The target is a STAS domain-containing protein from Cerasicoccus. Its binding site is a patch of helices and adjoining loops, where hydrophobic side chains lie among charged and polar ones.

Target sequence: MSTEHFTVQDLENGRLILLQGQLHAAACGSMNDDLLAVCEETDGPVTFDLGGVSFVASSFLRTVLTVNRAKARDAGFAIINVQPEVKKVFKMAGLWDALGMSKTN

The binder is a nanobody, which begins as: QVQLQESGGGLVQPGGSLRLSCIASGRTLSNYSVGWFRQVPGKERTFVSGIFFSDGLTYYVNSVKGRFTISRDRAKNTVYLQMNSLKPEDTAVYYCAAVDDETYHEYWGQGTQVTVSS

Folding the sequences together gives this model.
């Protein structure tokens, strides 16, 4: 699946989701539902690559929490390449620590 | 503008319980995420637990999962942290913070001391 804001890449085990752009509240409406659907149909781990993302609305943060609850215990969920301004948002909301991102390698 | 006031801190034995409150004034918290942070002297504030006030979605650091419960009361514009099975390492000043869901402006309370000691 490929949309204006993300592309799905199939891996040998799981999927890499490449997100891009400014994920304002308006962009997140249908995008968040599409992300949840992709994560639900994926049997293996899911990774969000935020290298192309310069802004996130709070609804995206809630979607990240929902995916993490669904995937982290069994198949796995990770977020990589977070830009500095988006990292500040994750830290201000407490998600950086709650998702275990302070322990990255 | 939002002003936050924490309360409910105190001295408690290991294994005991406390309930912290964070009362907001100035604006409703309906479009805010609210979190509890804690700070030990000489160290930086660390995240404890958060709640998105709009839908009640909660999240925790692993060290407090199963012991602490964050909740909200929309009518009182208040967020609570129920702390059970307290340990000496939970001793800290606890701060609540509110972050605007649209602008990400952050507001902080003045803190309440929690001391867990026998």
């Amino acid at each position: 699946m490929s949309t204006e804001h993300f592309t799905v890449q199939d891996l040998e085990n799981g999927r890499l989701i490449l997100l891009q752009g400014q994920l304002h509240a308006a962009a997140c409406g249908s995008m968040n539902d599409d992300l949840l659907a992709v994560c639900e149909e994926t049997d293996g781990p899911v990774t969000f690559d935020l290298g192309g993302v310069s802004f996130v609305a709070s609804s995206f943060l809630r979607t990240v929490l929902t995916v993490n609850r669904a995937k982290a215990r069994d198949a796995g969920f990770a977020i990589i390449n977070v830009q500095p301004e988006v990292k500040k948002v994750f830290k201000m909301a407490g998600l950086w620590d709650a998702l275990g991102m302070s322990k990255t390698n | 503008q939002v002003q936050l006031q924490e309360s409910g801190g105190g001295l408690v034995q290991p294994g005991g319980s406390l309930r912290l409150s964070c009362i907001a004034s100035g604006r409703t918290l309906s479009n805010y995420s609210v979190g509890w942070f804690r700070q030990v002297p000489g160290k930086e504030r660390t995240f404890v637990s958060g709640i998105f006030f709009s839908d009640g979605l909660t999240y925790y650091v692993n060290s407090v999962k199963g012991r602490f419960t964050i909740s909200r009361d929309r009518a009182k514009n208040t967020v609570y942290l129920q702390m059970n099975s307290l340990k000496p390492e939970d001793t800290a000043v606890y701060y609540c913070a509110a972050v605007d869901d649209e602008t990400y402006h952050e507001y902080w309370g003045q803190g309440t001391q929690v001391t867990v000691s026998s």

Residues are numbered sequentially along each chain, without an antibody numbering scheme. Nothing here is measured in a laboratory; every structure and outcome is computed. Each candidate carries replacements in the binder and is compared with the parent, the best design up to that point.

## Candidate 1

Do tyrosine in place of Ser33, tyrosine in place of Leu57 and leucine in place of Tyr59 affect binding? They seem to: predicted binding weakens greatly.

Tyr33, in CDR1, gains contact with the target's Met92 and Ala93, but CDR2 gives up a lot. Tyr57 keeps the target's Leu65 while losing Arg62 and Arg69. Leu59 covers less surface and lacks the hydroxyl to hydrogen-bond with the target's Ala93 backbone. These losses may outweigh the gain, and the starting design stays the parent.

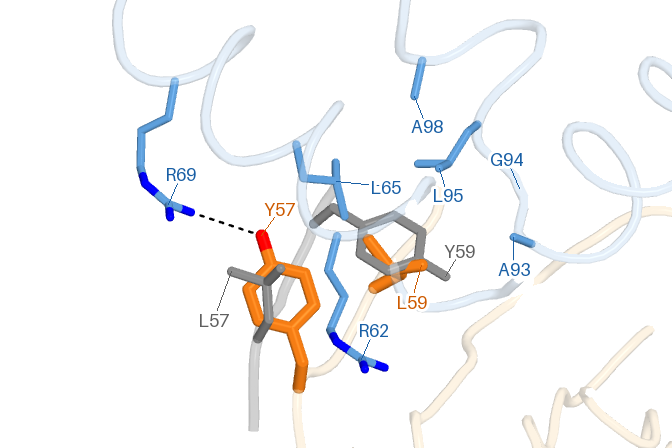
Leucine in place of Tyr59 and tyrosine in place of Leu57 near the target's Arg62, Leu65 and Ala93, with old side chains gray, new ones orange and target residues blue. Here and below, any dashes link polar atoms that lie close in one sampled model; only those that persist from model to model count as bonds in the text.

## Candidate 2

With phenylalanine in place of Val34, phenylalanine in place of Leu57 and leucine in place of His105, does the binder hold on more tightly? Seemingly not; its modelled grip loosens sharply.

Phe57 meets the target's Arg62, Leu65 and Arg69, just as leucine does. Positions 34 and 105 make no lasting target contact before or after, so the contacts leave the drop largely unexplained. A bulky ring at 34 might disturb the nanobody's own core. The parent is unchanged.

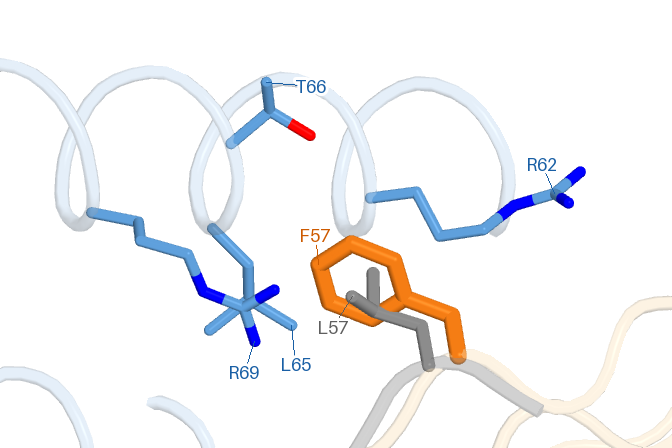
Phenylalanine in place of Leu57, with the target's Arg62, Leu65 and Arg69.

## Candidate 3

Are alanine in place of Val99 and leucine in place of Tyr104 likely to be harmful? Yes, they are predicted to be very harmful.

Both sit in CDR3. Alanine is too short to keep valine's contact with the target's Met92. Tyr104 rests against the target's Phe55, Val89 and Met92 and hydrogen-bonds to the backbone of Val56 and Ser58; leucine retains only Val89. Uncovering this hydrophobic patch is a plausible cost, and neither replacement is kept.

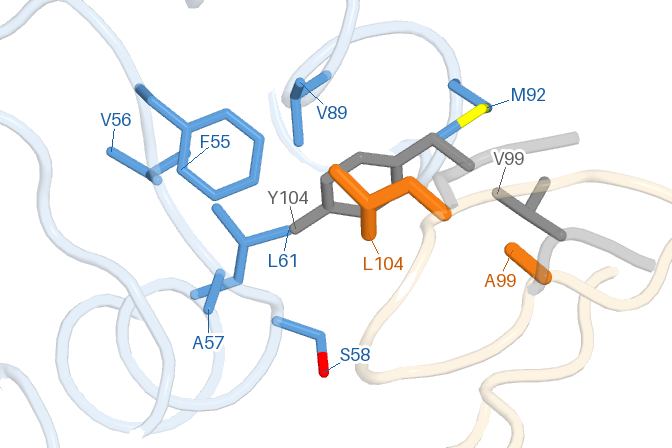
Leucine in place of Tyr104 and alanine in place of Val99, with the target's Phe55, Val89 and Met92.

## Candidate 4

Do isoleucine in place of Tyr59 and phenylalanine in place of Glu106 alter binding? Apparently so: computed binding is far weaker.

No reliable bound arrangement emerges, so the new contacts are unknown. In the parent, Glu106 touches the target's Met92, while Tyr59 spans Leu65, Ala93, Gly94, Leu95 and Ala98. Isoleucine offers neither tyrosine's broad ring nor its hydroxyl, which may explain the result. The parent stands.

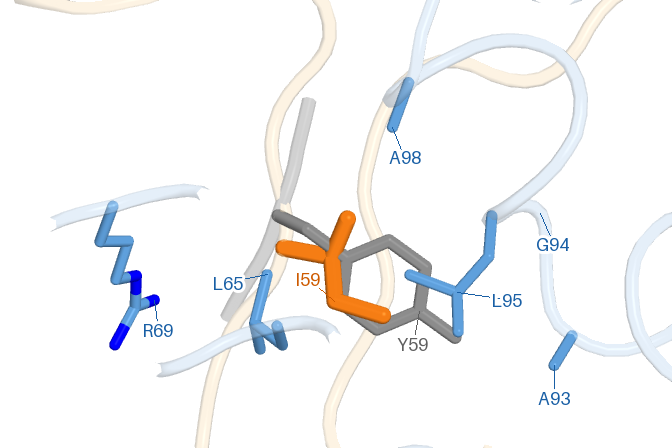
Isoleucine in place of Tyr59, with the target's Leu65, Ala93 and Leu95.

## Candidate 5

Does the variant with histidine in place of Tyr59 and arginine in place of Asp101 hold the target more tightly? Seemingly not; its predicted grip is much looser.

Its position on the target is too uncertain to read contacts from. Histidine may be too short to reproduce tyrosine's bond to the target's Ala93. Arginine puts a long, positive side chain where a short, negative one meets the target's Ser58. Either could contribute, and both are dropped.

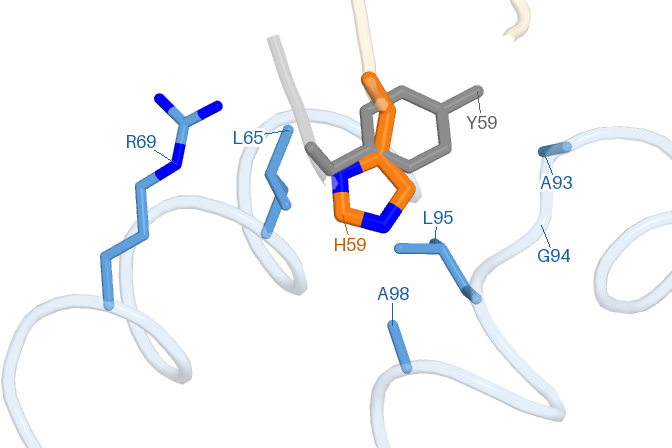
Histidine in place of Tyr59, with the target's Leu65, Ala93 and Leu95.

## Candidate 6

Are threonine in place of Ser33, leucine in place of Phe52 and serine in place of Asp101 likely to hurt binding? Yes, the prediction is that they do.

Phe52, in CDR2, lies against the target's Leu61, Arg62 and Leu65, whereas leucine reaches only Arg62. Ser101 merely brushes the target's Ser58, and Thr33 only grazes Ala93. Thinner coverage of the helix is a likely cause, so the parent remains.

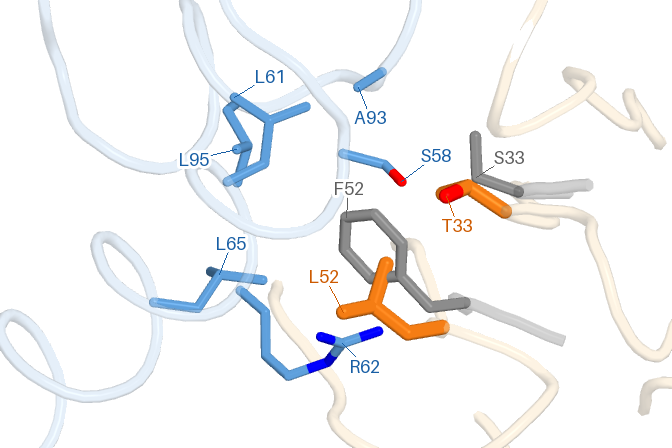
Leucine in place of Phe52 and threonine in place of Ser33, with the target's Leu61, Arg62, Leu65 and Ala93.

## Candidate 7

Do asparagine in place of Ser33 and threonine in place of Ser54 make a difference? They seem to: predicted binding improves.

Direct contacts explain little. Asn33 just brushes the target's Ala93, and Thr54 loses serine's faint touch on Arg62. Elsewhere, the binder's Asp101 gains a hydrogen bond to the target's Ser58, but that bond also appears in candidates 2 and 3, so it cannot ensure success. This candidate becomes the parent.

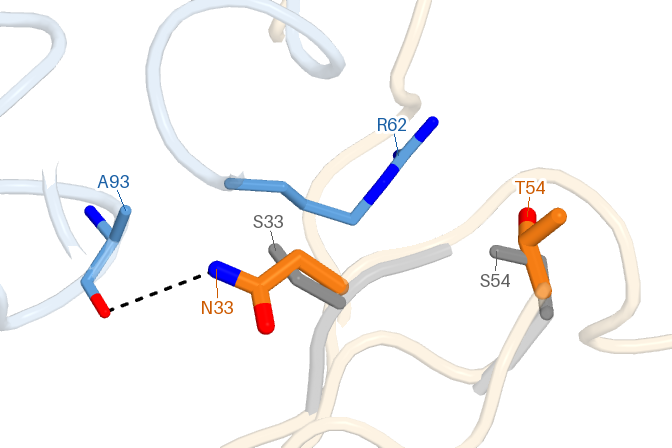
Asparagine in place of Ser33 and threonine in place of Ser54, with the target's Arg62 and Ala93.

## Candidate 8

With leucine in place of Phe52 and alanine in place of Leu57, is the hold any tighter? Seemingly not; it is predicted to loosen greatly.

No dependable binding geometry is found. Both original side chains cover the target's Arg62 and Leu65, and shrinking them together probably leaves too little hydrophobic surface against that helix. Candidate 7 remains the parent.

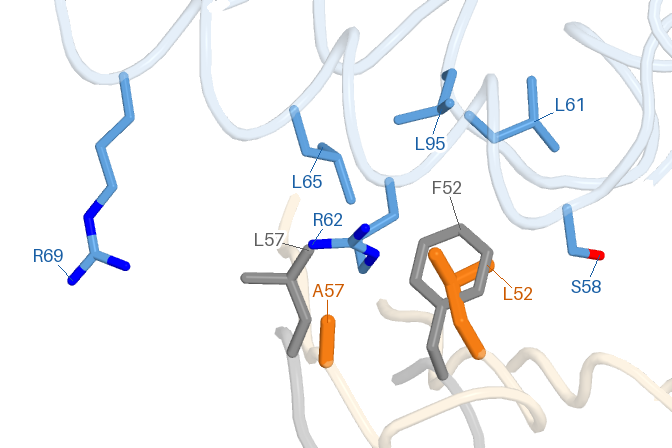
Leucine in place of Phe52 and alanine in place of Leu57, with the target's Leu61, Arg62 and Leu65.

## Candidate 9

Are tyrosine in place of Phe52, threonine in place of Asp55 and asparagine in place of Asp101 likely to be harmful? Yes, the expected harm is large.

The complex cannot be modelled with confidence. Threonine cannot form Asp55's salt bridge with the target's Arg62, tyrosine brings a hydroxyl to a largely hydrophobic spot, and asparagine removes the charge beside the target's Ser58. Their effects cannot be separated, and none is kept.

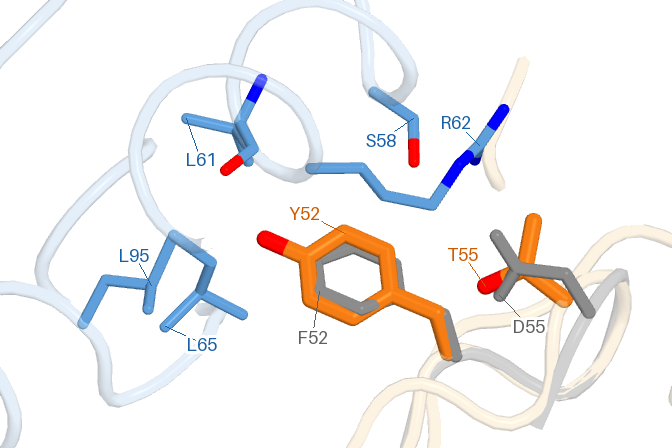
Tyrosine in place of Phe52 and threonine in place of Asp55, laid onto the parent's pose beside the target's Leu61, Arg62 and Leu65.

## Candidate 10

Do methionine in place of Tyr104 and leucine in place of Glu106 affect binding? It appears so: modelled binding strengthens.

Methionine gives up tyrosine's hydrogen bonds but fits against the target's Phe55, Ala57, Ser58 and Val89, perhaps because it is more flexible than the leucine tried earlier. Leu106 keeps the contact with the target's Met92, arguably a better match than a charged glutamate. The binder's Asp101 also gains a backbone-to-backbone bond with the target's Ser58. Both replacements enter the parent.

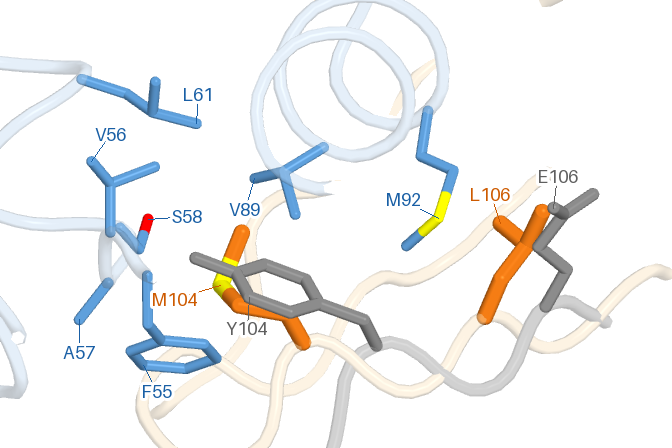
Methionine in place of Tyr104 and leucine in place of Glu106, with the target's Phe55, Val89 and Met92.

## Candidate 11

Does the variant with isoleucine in place of Asn33 and histidine in place of Met104 hold on more tightly? Seemingly not; its computed grip stays similar.

Ile33 settles against the target's Ser58 and Ala93, which asparagine only grazes. His104 keeps the target's Phe55 and Val89, trading contact with Ala57 and Ser58 for a hydrogen bond to the Val56 backbone. Gains and losses may cancel, and candidate 10 stays the parent.

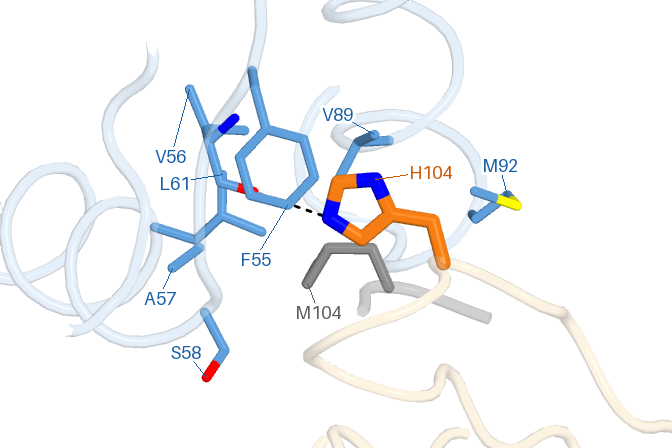
Histidine in place of Met104, with the target's Phe55, Val56 and Val89.

## Candidate 12

Are isoleucine in place of Asn33 and leucine in place of Val99 likely to do harm? No, they are predicted to help.

Ile33 rests on the target's Ser58, and the longer Leu99 reaches Ala93 as well as Met92. Since Ile33 also appears in the neutral candidate 11, leucine may matter more, although that comparison also differs at position 104. The pair is carried forward.

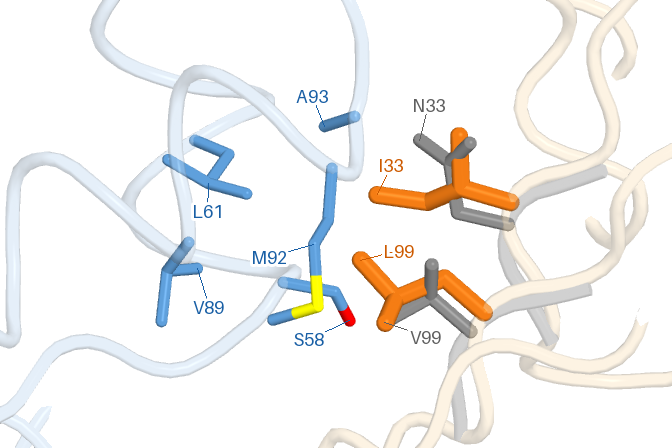
Leucine in place of Val99 and isoleucine in place of Asn33, with the target's Ser58, Met92 and Ala93.

## Candidate 13

Do leucine in place of Ile33 and threonine in place of Leu57 change binding? They seem to: predicted binding falls steeply.

Position 33 shifts its contact from the target's Ser58 to Ala93. Threonine, shorter and more polar than Leu57, only skims the target's Arg62, Leu65 and Arg69. This suggests that the helix needs a substantial hydrophobic partner here. Candidate 12 remains the parent.

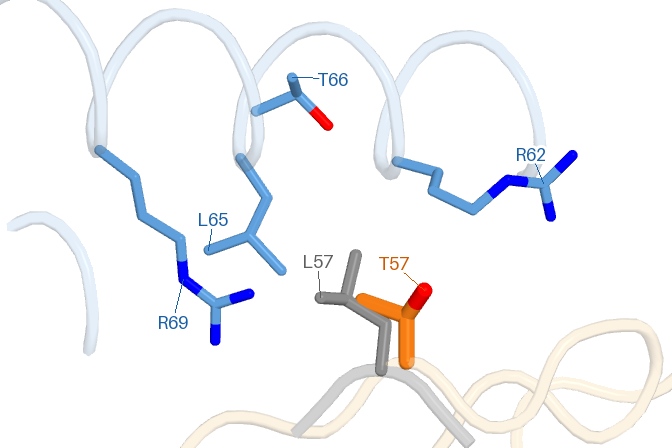
Threonine in place of Leu57, with the target's Arg62, Leu65 and Arg69.

## Candidate 14

With tyrosine in place of Phe52 and glycine in place of Thr58, does the binder grip more tightly? Seemingly not; its modelled hold is far looser.

Tyr52 hydrogen-bonds to the backbone of the target's Ser58 and Arg62 but loses Leu61 and Leu65, and the binder's Asp101 loses its bond to the target's Ser58 backbone. Gly58 keeps the backbone bond to the target's Arg69, though it may make the strand floppier. The new polar contacts apparently do not compensate, and the parent stands.

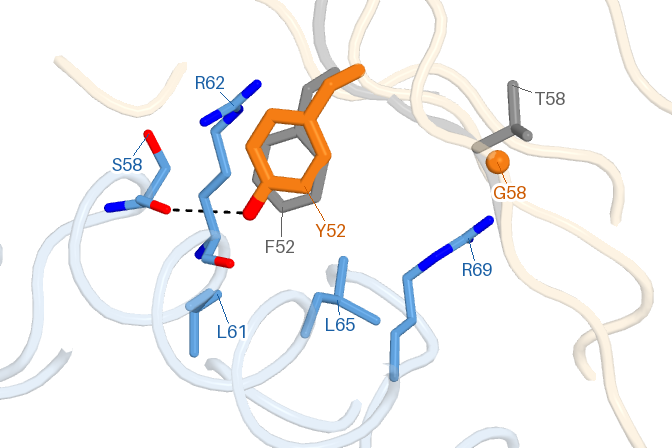
Tyrosine in place of Phe52 and glycine in place of Thr58, with the target's Ser58, Arg62 and Arg69.

## Candidate 15

Are phenylalanine in place of Leu57 and histidine in place of Met104 likely to be harmful? No, they are expected to be neutral.

Phe57 adds the target's Arg69 to Arg62 and Leu65, while His104 exchanges the target's Ala57 for a bond to the Val56 backbone. Phenylalanine seems tolerated here, which points toward the other replacements as the trouble in candidate 2. The parent does not change.

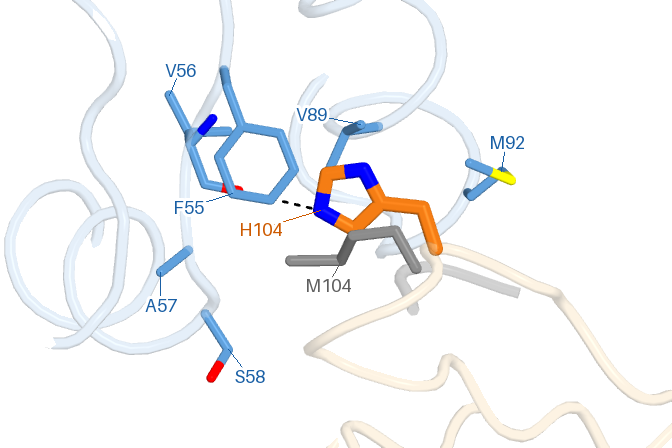
Histidine in place of Met104, with the target's Phe55, Val56 and Val89.

## Candidate 16

Do phenylalanine in place of Leu57, glutamate in place of Asp100 and histidine in place of Met104 affect binding? They appear to: computed binding improves.

Phe57 and His104 make the same contacts as in candidate 15, and Glu100 is the only difference, so it earns the credit in this setting. Yet neither aspartate nor glutamate holds a steady target contact. Instead, the binder's Glu102 now touches and hydrogen-bonds to the target's His24, suggesting that Glu100 repositions CDR3. All three replacements pass into the parent.

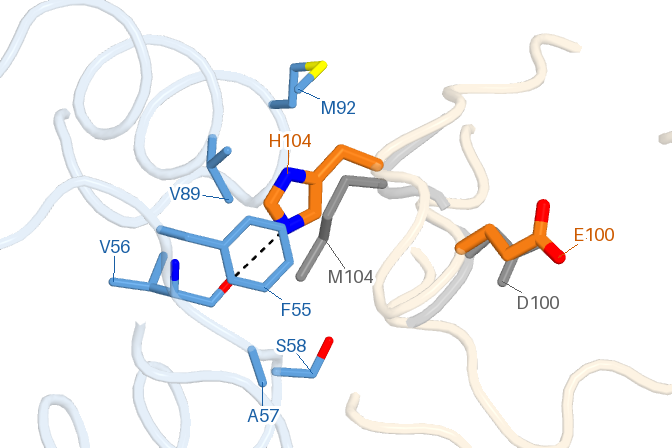
Histidine in place of Met104 and glutamate in place of Asp100, with the target's Phe55, Val56 and Val89.

## Candidate 17

Does the variant with leucine in place of Tyr59 and glycine in place of Glu102 hold on more tightly? Seemingly not; its predicted grip slackens greatly.

Leu59 keeps the target's Leu65 and Leu95 but loses the bond to Ala93. Glycine forfeits hydrogen bonds to the target's His24 and Ala25 and hardly reaches Phe55. The binder also loses its contacts with the target's Asp97 and its backbone bond to Arg69. Removing two polar anchors probably lets it shift, and neither replacement is kept.

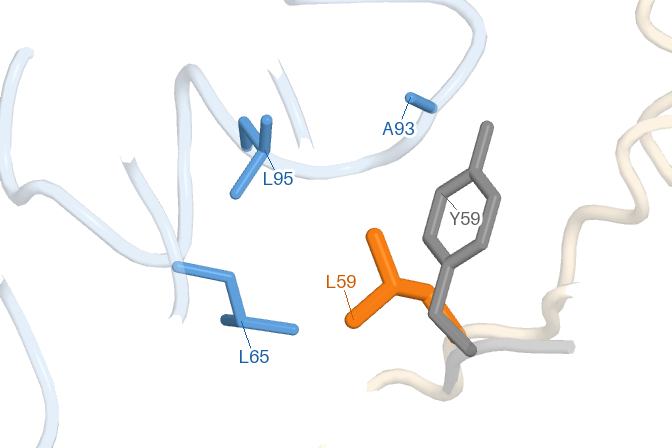
Leucine in place of Tyr59, with the old binder laid onto the new pose beside the target's Leu65, Ala93 and Leu95.

## The resulting design

Candidate 16 is the best overall, with a confidently modelled interface and far better predicted binding than the start. It carries Ile33, Thr54, Phe57, Leu99, Glu100, His104 and Leu106.

Its sequence: QVQLQESGGGLVQPGGSLRLSCIASGRTLSNYIVGWFRQVPGKERTFVSGIFFTDGFTYYVNSVKGRFTISRDRAKNTVYLQMNSLKPEDTAVYYCAALEDETHHLYWGQGTQVTVSS

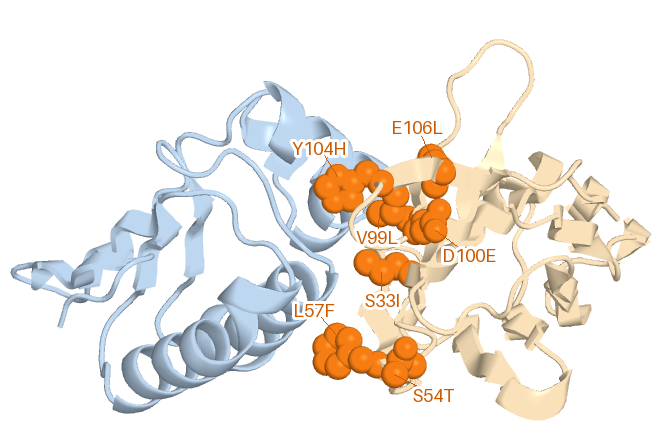
The whole final complex, with the target pale blue, the binder pale orange and side chains that differ from the start as orange spheres.

## What this target wants

In CDR2, the predictions favor hydrophobic cover for the target's Leu61, Arg62 and Leu65: phenylalanine at binder position 52 and leucine or phenylalanine at 57. They also favor keeping Asp55 for its salt bridge to the target's Arg62, and Tyr59, whose ring meets the target's Leu65 and Leu95 while it hydrogen-bonds to Ala93. The binder's framework residues Phe47 and Val61 add contact around the target's Asp97.

In CDR3, they favor leucines at 99 and 106 against the target's Met92, and methionine or histidine at 104 against Phe55 and Val89. The binder's Asp101, with Ile33 from CDR1, holds the target's Ser58. Its Glu102 reaches the target's His24, apparently helped by Glu100.

The predictions argue against replacing Phe52, Tyr59 or Asp101, shrinking 57 or 99, and stripping the side chain from 102. Every such candidate fares worse, though each includes other replacements, so these cautions remain inferences. New hydrogen bonds do not appear to rescue a design that gives up hydrophobic coverage.